Student: Let's begin with the starting design. The target is a winged helix-turn-helix domain-containing protein from an unclassified Streptomyces, and the binder is a nanobody.
Target sequence: MPRSLETLLGRPRAQILALLSEPASTTELAHRLNVSPPAVSQHLSVLAAAHLVDRTRHGRHVHYRQSPLGAALHTAQNDPPPHP
Starting nanobody sequence: QVQLVESGGRLVQTGGSLRLSCAASGDISGINLLGWFRQAPGKEREFVAAIFRSSGRTYYADSVAGRFTISRDNAKNTVALQMNSLKPEDTAIYYCAAFNLRARDGRLAYWGQGTQVTVSS

Co-folded model of the target and the binder:
């Protein structure tokens, strides 16, 4: 995860946003980050309210993914540096 | 608390241009990203453009890239959206947004009341 995204959002929210370049459930994120599902859910609620992640329903499961703004912020961390 | 007031929305013809403005006031010290979203009838609010307050780096939705330009004036605490080559699908309420992305209380975003843009054939 790029350091500037961590600086921008703080570590927990930056880690979640970066992983959501692929859709994931709260349980999948909690497993990957080795934290409790309620802790992840709390961060997801904050990110969703700010339109940084989108919530979608897939059958009986809820998945999250980067919103267009969330993706733009994450992609900006991976842009090549400007030429001198 | 951050207050945002949009202005400039009106009826314009396809191919026309329009400039939206947004004034930010209140406790803006933590605001690090400014932006515009829009919401058409029956649709979800969607991202249009954003600009970092300090660096001026910009981001655009694919649907508006090359046609819209976001800018800010840190001295006046304003953000603007220059909209060129307008199409009927740009018809929406446009909302100004300000973000405190590191907010510890969980309130990362502030929104204006919205300004209506209508693009006719």
């Amino acid at each position: 995860m790029p350091r500037s995204l961590e600086t921008l959002l703080g570590r927990p929210r930056a880690q979640i946003l970066a992983l959501l370049s692929e859709p994931a459930s709260t349980t999948e994120l909690a497993h990957r980050l080795n934290v409790s599902p309620p802790a992840v859910s709390q961060h997801l609620s904050v990110l969703a309210a700010a339109h940084l992640v989108d919530r979608t329903r897939h059958g009986r499961h809820v998945h999250y993914r980067q919103s267009p703004l969330g993706a733009a912020l994450h992609t900006a961390q991976n842009d090549p540096p400007p030429h001198p | 608390q951050v207050q945002l007031v949009e202005s400039g929305g009106r009826l314009v013809q396809t191919g026309g241009s329009l400039r939206l403005s947004c004034a930010a006031s209140g406790d803006i010290s933590g605001i690090n990203l400014l932006g515009w979203f829009r919401q058409a009838p029956g649709k979800e609010r969607e991202f249009v453009a954003a600009i970092f307050r300090s660096s001026g780096r910009t981001y655009y939705a694919d649907s508006v890239a090359g046609r819209f330009t976001i800018s800010r004036d840190n001295a006046k605490n304003t953000v603007a959206l220059q909209m060129n080559s307008l199409k009927p699908e740009d018809t929406a309420i446009y909302y100004c947004a300000a973000f405190n992305l590191r907010a510890r209380d969980g309130r990362l975003a502030y929104w204006g009341q919205g300004t209506q843009v209508t693009v006719s054939s």
How does the nanobody sit on it?

Tutor: It lies across a largely greasy surface. In CDR3, Phe99 rests against the target's Ala50 and Leu69, Leu101 against its Leu8 and Leu9, and Leu108 against its Val46 and Ala50. Arg102 hydrogen-bonds to the backbone of target Glu6 and Thr7, and Ala103 uses its own backbone to bond target Arg13. In CDR1, Leu33 meets target Leu69 and Leu73. In CDR2, Phe52 covers target Leu8 and Leu73, Tyr59 sits over Ala72, Leu73 and Ala76, and Arg57 forms a salt bridge with Asp79. Framework residues such as Phe37 and Phe47 cover the edge. Residue numbers simply count along each chain. Every structure and verdict here is computed; no measured affinity backs any of them.

Student: Take Leu101→Ser in CDR3. The leucine lies against target Leu8 and Leu9. Is the mutation predicted to be harmful or helpful to the complex?

Tutor: Harmful, and by a large predicted margin. The modelling settles on no reliable pose, so the serine's contacts can't be read. Serine is small and polar, probably a poor partner for two leucines. The starting design remains the running best.

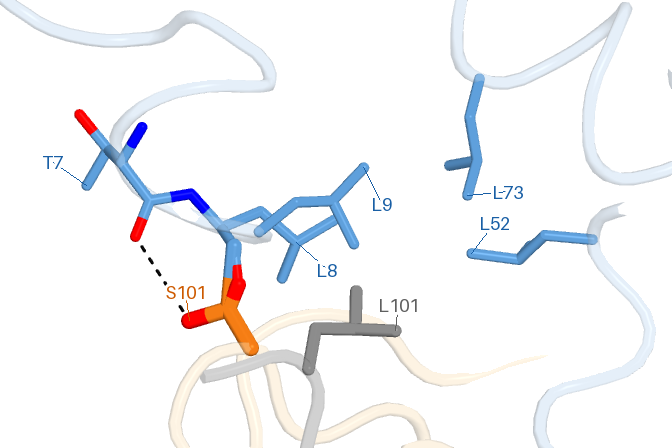
Close-up of Leu101→Ser, with the old side chain in gray, the new one in orange and target residues including Leu8 and Leu9 in blue. The close-ups each come from a single predicted structure, whose polar contacts are dashed; a bond that most other predictions lack is treated as absent in the text.

Student: Next is Arg107→Lys, also in CDR3, where the arginine has no steady contact with the target. Would you expect it to push the predicted affinity up or down?

Tutor: Neither direction, it seems; the mutant is predicted to be about level with the running best, which stays. Lys107 has no steady contact either. The swap also keeps the positive charge, so little has probably changed.

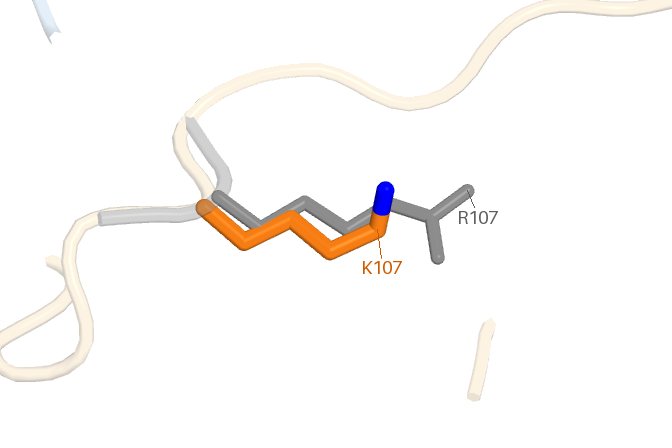
Close-up of Arg107→Lys, with no target residue near enough to be drawn.

Student: Now the binder's own Ala50→Leu, in CDR2. The alanine only grazes target Leu69. Would this be considered an affinity-maturing change, going by the predictions?

Tutor: No, it is predicted to erode affinity severely. The mutant has no dependable modelled pose, so its contacts stay unknown. Leucine is much larger than alanine, and there may be no room for it here. The running best is unchanged.

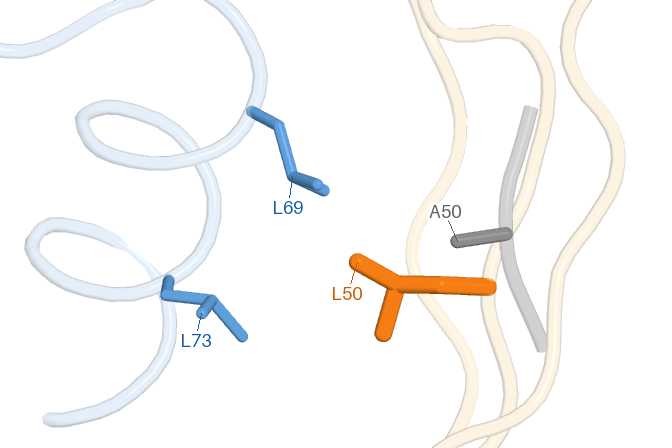
Close-up of the binder's Ala50→Leu, with target residues Leu69 and Leu73.

Student: Arg102→Tyr comes next. This CDR3 arginine bonds to the backbone of target Glu6 and Thr7 and lies along Leu8 and Leu9. Does the mutant bring about stronger predicted binding than the running best?

Tutor: No, predicted binding weakens greatly, and again no trustworthy pose emerges. Tyrosine lacks arginine's positive charge and long, flexible chain, which may be what this spot needs. The starting design still leads.

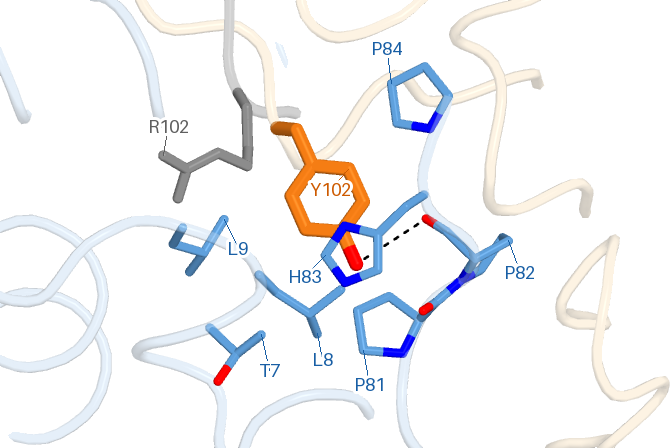
Close-up of Arg102→Tyr, with target residues including Thr7, Leu8 and Leu9.

Student: In CDR2, consider Phe52→Trp. The phenylalanine covers target Leu8 and Leu73. Does the mutant hold on to the target more tightly in the predictions?

Tutor: Seemingly yes; it is predicted to be better and becomes the new running best. Trp52 keeps both leucines, probably offering them a broader aromatic surface. Elsewhere, the side chain of Arg104 gains a hydrogen bond to the backbone of target Leu8. In exchange, Arg57 loses its contact with Ala76, and Arg102 loses its bond to Glu6 and its contact with Leu9.

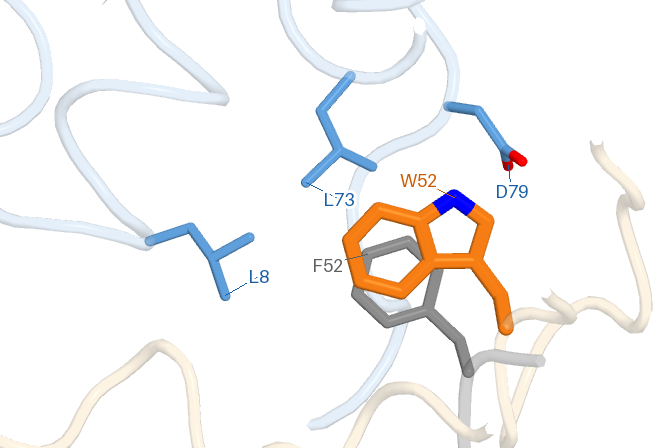
Close-up of Phe52→Trp, with target residues Leu8, Leu73 and Asp79.

Student: So Trp52 is carried forward. On that background, try Tyr59→Trp, also in CDR2, where the tyrosine sits over target Ala72, Leu73 and Ala76. Is it predicted to be harmful or helpful?

Tutor: Harmful; the mutant is predicted to be plainly worse. Trp59 keeps the two alanines but loses Leu73, and framework Phe37 loses target Leu69. The larger ring system may simply fit less well here. The Trp52 design stays the running best.

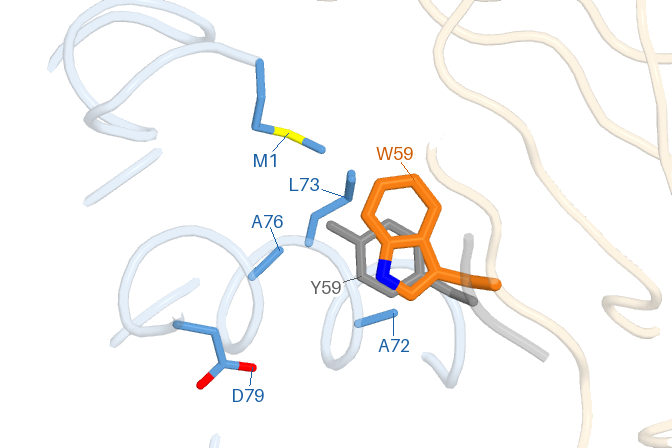
Close-up of Tyr59→Trp, with target residues including Ala72, Leu73 and Ala76.

Student: What about Asn32→Tyr in CDR1? The asparagine makes only slight contact with target Leu8. I'd welcome your opinion on whether it pushes predicted affinity up or down.

Tutor: Down, and a long way. The modelling gives no reliable pose, so no new contact can be claimed. Tyrosine is far bulkier than asparagine, and crowding is a reasonable guess. The running best holds.

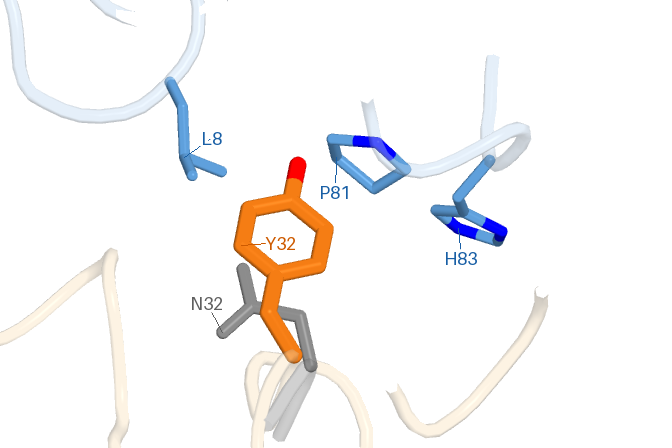
Close-up of Asn32→Tyr, laid onto the earlier design's pose, with target residues Leu8, Pro81 and His83.

Student: Then Ala103→Pro in CDR3, where the alanine's backbone bonds to target Arg13. Do the predictions consider it an affinity-maturing change?

Tutor: No, affinity is predicted to erode badly, and the pose can't be trusted. Proline's ring restricts the backbone, which may upset the very part of Ala103 that makes the contact. The mutation is not kept.

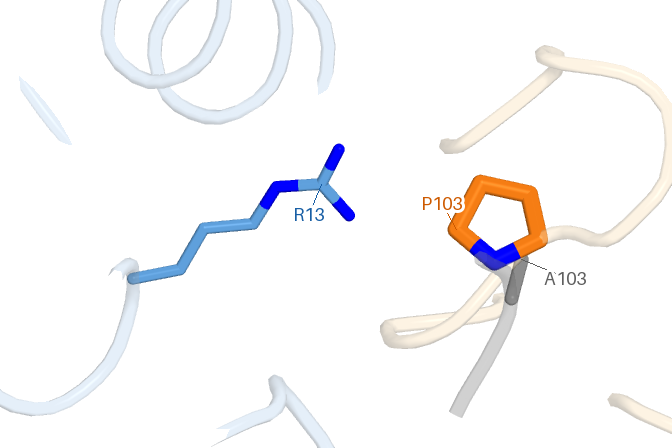
Close-up of Ala103→Pro, with target residue Arg13.

Student: Gly106→Ser is nearby in CDR3. The glycine just brushes target Val46. Does the mutant bring about stronger predicted binding than the running best?

Tutor: No, predicted binding weakens greatly. Ser106 has no steady contact with the target. So slight a lost contact hardly explains so large a drop; perhaps the loop needs glycine's flexibility. The running best still carries only Trp52.

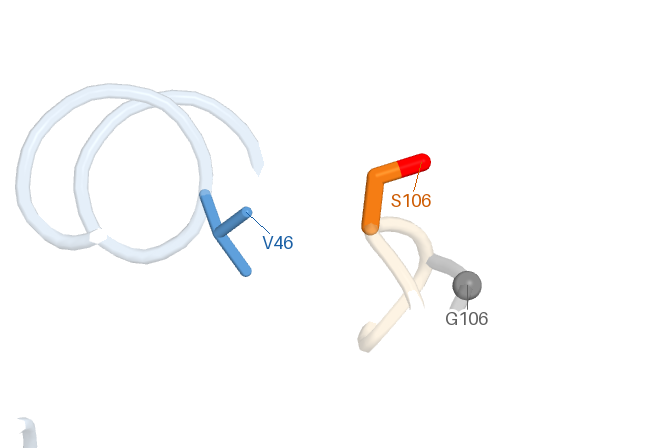
Close-up of Gly106→Ser, with target residue Val46.

Student: Let's return to position 59 with Tyr59→Lys. The tyrosine still covers target Ala72, Leu73 and Ala76. Does this mutant grip the target more tightly in the predictions?

Tutor: Seemingly not; its predicted grip loosens severely. Lys59 keeps only Ala72. Leu33 also loses Leu73, and Arg104 loses its bond to the backbone of Leu8. A charged, non-aromatic chain is probably a poor match for this greasy patch. The running best stays put.

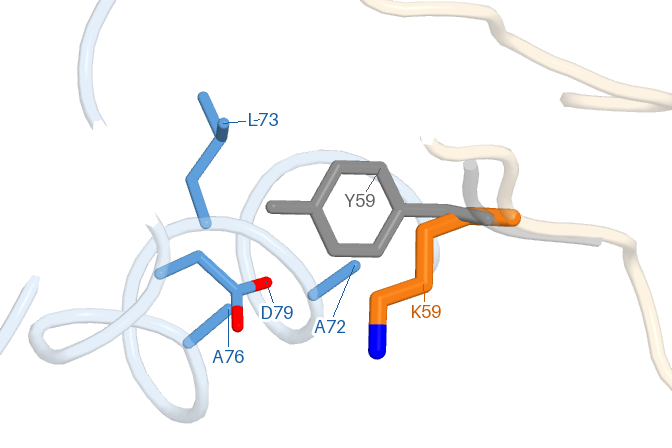
Close-up of Tyr59→Lys, with target residues Ala72, Leu73, Ala76 and Asp79.

Student: Now Phe99→Tyr in CDR3. The phenylalanine touches the target's Ala50 and Leu69. Is the mutation predicted to be harmful or helpful?

Tutor: Helpful; the mutant is predicted to be better and becomes the new running best, carrying Trp52 and Tyr99. Tyr99 keeps both contacts, reaches target Leu52, and hydrogen-bonds to the backbone of target Ala50. Tyrosine keeps the aromatic ring and adds a polar group, which likely accounts for the gain.

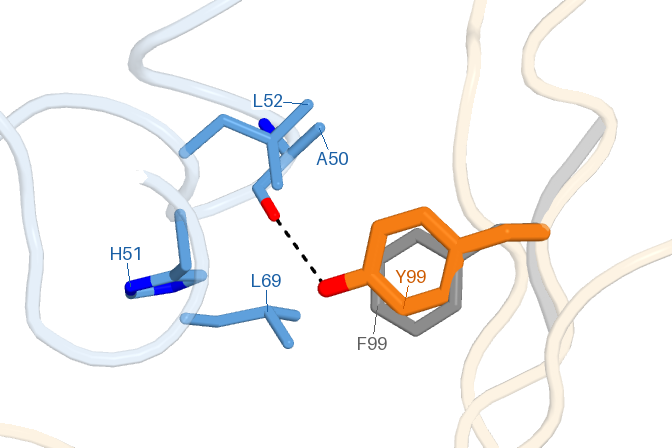
Close-up of Phe99→Tyr, with target residues Ala50, His51, Leu52 and Leu69.

Student: With both carried forward, consider Leu101→Phe. The leucine still rests against target Leu8 and Leu9. Does it push predicted affinity up or down?

Tutor: Down, plainly. Phe101 still meets both leucines, but neighbouring Arg102 loses its contact with Leu8. The bulkier ring may disturb its surroundings. The running best is unchanged.

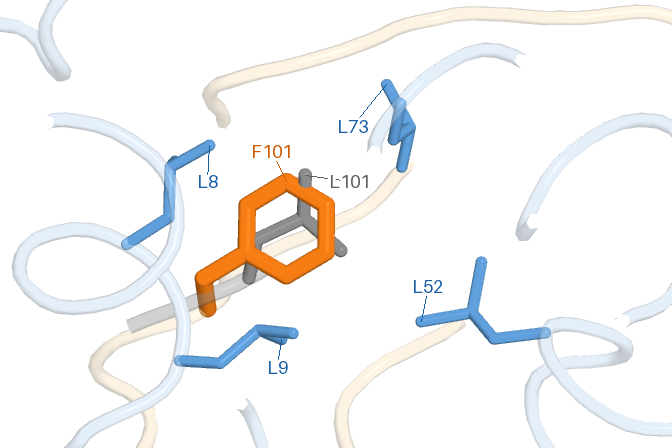
Close-up of Leu101→Phe, with target residues Leu8, Leu9, Leu52 and Leu73.

Student: Next, Arg104→Trp in CDR3. The arginine's side chain bonds to the backbone of target Leu8, and its own backbone bonds to target Arg13. Would the predictions call this affinity-maturing?

Tutor: No, they show affinity eroding, though not drastically. Trp104 keeps the backbone bond to Arg13 but loses the side-chain bond to Leu8. That loss is a plausible reason for the decline. The arginine stays in the running best.

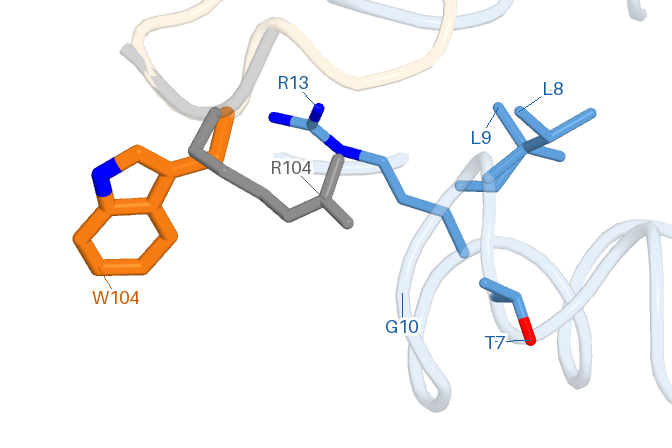
Close-up of Arg104→Trp, with target residues including Leu8 and Arg13.

Student: Leu101→Ile is a subtler change at a residue that touches target Leu8 and Leu9. Does it give stronger predicted binding than the running best?

Tutor: No, it is predicted to be far weaker. Ile101 meets Thr7 and Leu8 but loses Leu9. Trp52 gains Ser4 and Leu108 gains Leu9, while Arg102 loses Leu8 and Ala103 loses its backbone bond to Arg13. Isoleucine is as greasy as leucine, so its different shape is the likelier problem. The running best remains.

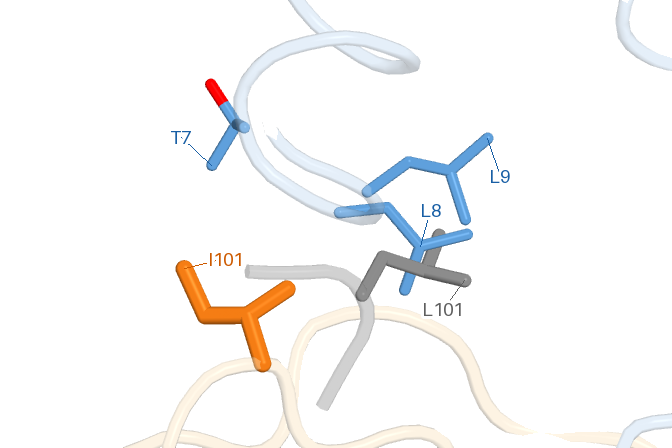
Close-up of Leu101→Ile, with the old binder laid onto the new pose and target residues Thr7, Leu8 and Leu9.

Student: And Arg104→Pro, replacing the same two bonds, to the backbone of target Leu8 and to Arg13? Does this mutant hold on more tightly in the predictions?

Tutor: Seemingly not; its predicted grip loosens plainly. Pro104 has no steady target contact, and Ala103 loses its backbone bond to Arg13 too. Proline lacks arginine's long polar side chain, so losing the Leu8 bond is no surprise. The running best stands.

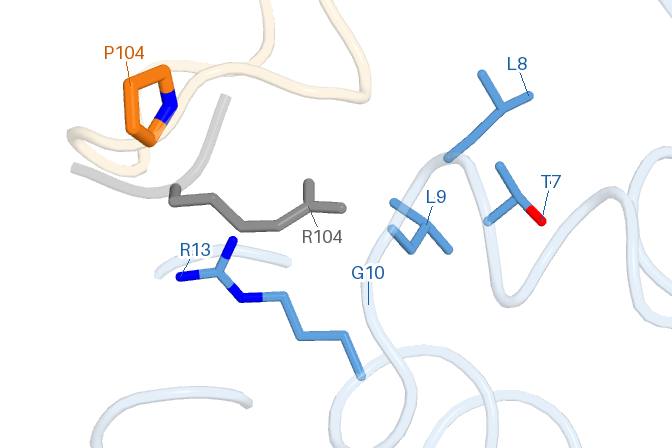
Close-up of Arg104→Pro, with target residues including Leu8 and Arg13.

Student: Leu101→Ala trims the side chain that lies against target Leu8 and Leu9. Is it predicted to be harmful or helpful?

Tutor: Harmful, plainly so. Ala101 still touches both leucines. Leu33 gains Leu8, Trp52 gains Ser4 and Leu108 gains Leu9, but Phe47 loses Pro68, Arg102 loses Leu8 and Ala103 loses its bond to Arg13. Alanine probably offers too little greasy surface. The contacts don't explain why it fares less badly than isoleucine. Leu101 is retained.

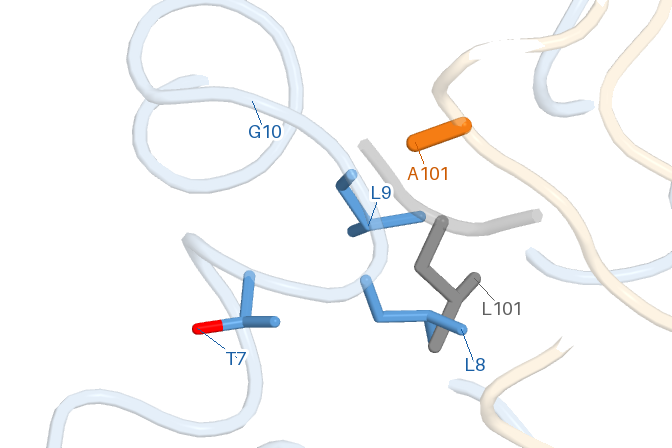
Close-up of Leu101→Ala, with the old binder laid onto the new pose and target residues including Leu8 and Leu9.

Student: At the end of CDR3, Ala109→Val alters a residue resting against the target's Ala50. Up or down for predicted affinity?

Tutor: Neither direction, it seems; the mutant is about level. Val109 keeps the Ala50 contact, while Phe47 loses Pro68 and Tyr99 loses Leu52. Another small, greasy side chain is probably tolerated here. The running best keeps its alanine.

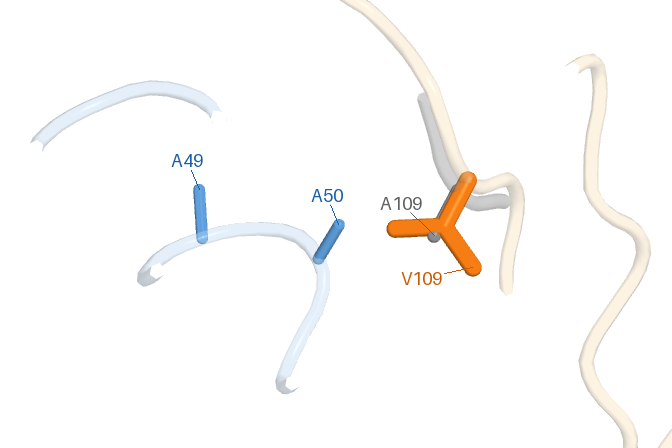
Close-up of the binder's Ala109→Val, with target residues Ala49 and Ala50.

Student: Then Ala109→Leu, larger still, at the same contact with target Ala50. Is that predicted to mature affinity?

Tutor: No, predicted affinity stays roughly flat. Leu109 also keeps Ala50, though Phe37 loses Leu69 and Phe47 loses Pro68. The position seems to accept greasy side chains of several sizes. The running best is unchanged.

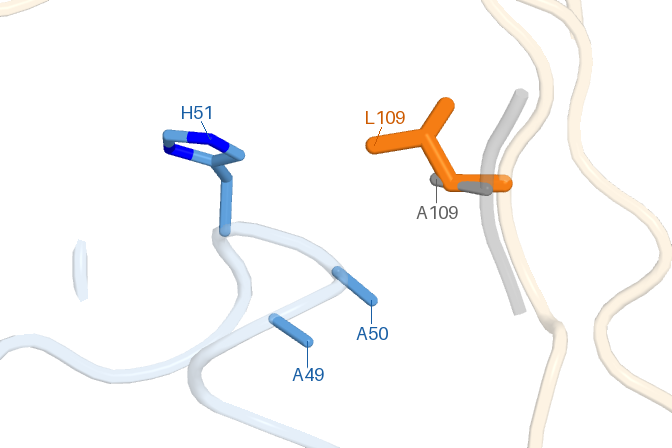
Close-up of the binder's Ala109→Leu, with target residues Ala49, Ala50 and His51.

Student: Finally, Asn32→Phe in CDR1, where the asparagine barely reaches target Leu8. Does the mutant bring about stronger predicted binding than the running best?

Tutor: No, predicted binding weakens greatly. Phe32 does lie against Leu8, but the whole pose shifts. Leu108 gains Leu9, while Phe47 loses Pro68, Leu101 loses Leu9 and Arg102 loses Leu8. Like tyrosine, phenylalanine is probably too bulky here. The mutation is not carried forward.

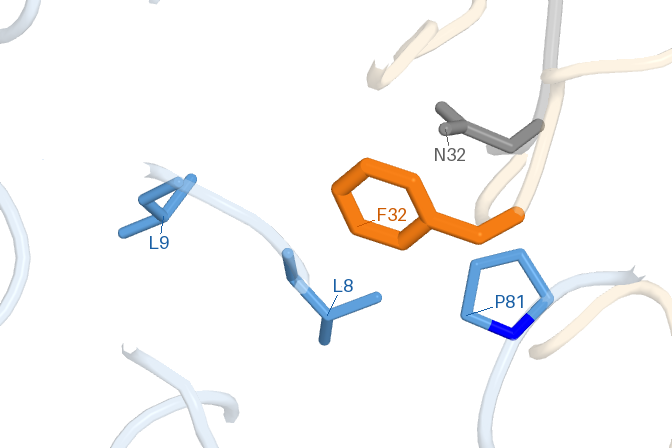
Close-up of Asn32→Phe, with target residues Leu8, Leu9 and Pro81.

Student: Which design is the overall best, then?

Tutor: The one carrying Phe52→Trp + Phe99→Tyr, predicted to be far better than the starting design, with a confident modelled interface.
Final nanobody sequence: QVQLVESGGRLVQTGGSLRLSCAASGDISGINLLGWFRQAPGKEREFVAAIWRSSGRTYYADSVAGRFTISRDNAKNTVALQMNSLKPEDTAIYYCAAYNLRARDGRLAYWGQGTQVTVSS

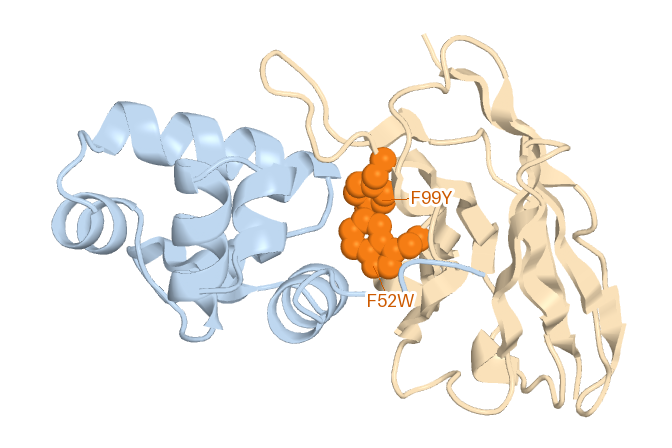
The whole final complex, with the target in pale blue, the binder in pale orange and the side chains that differ from the start as orange spheres.

Student: What does this target want from a binder?

Tutor: The predictions favor broad, greasy contact backed by a few well-placed polar bonds. At 52, tryptophan is preferred to phenylalanine over target Leu8 and Leu73. At 99, tyrosine is preferred to phenylalanine, keeping the ring beside Ala50 and Leu69 while adding a backbone bond. At 59, tyrosine outdoes both tryptophan and lysine over Ala72, Leu73 and Ala76.

Position 101 wants leucine itself against Leu8 and Leu9: serine, phenylalanine, isoleucine and alanine all do worse, so greasiness alone isn't enough. Arginine is favored at 102 and 104, where its side chain can reach the target's backbone, although only tyrosine was tried at 102. Avoid proline at 103, bulky aromatics at 32, leucine at binder position 50 and serine at 106; the reasons there are less certain, since most of those mutants gave no reliable pose. Positions 107 and 109 look tolerant of the few changes tried, so they offer freedom but no predicted gain so far.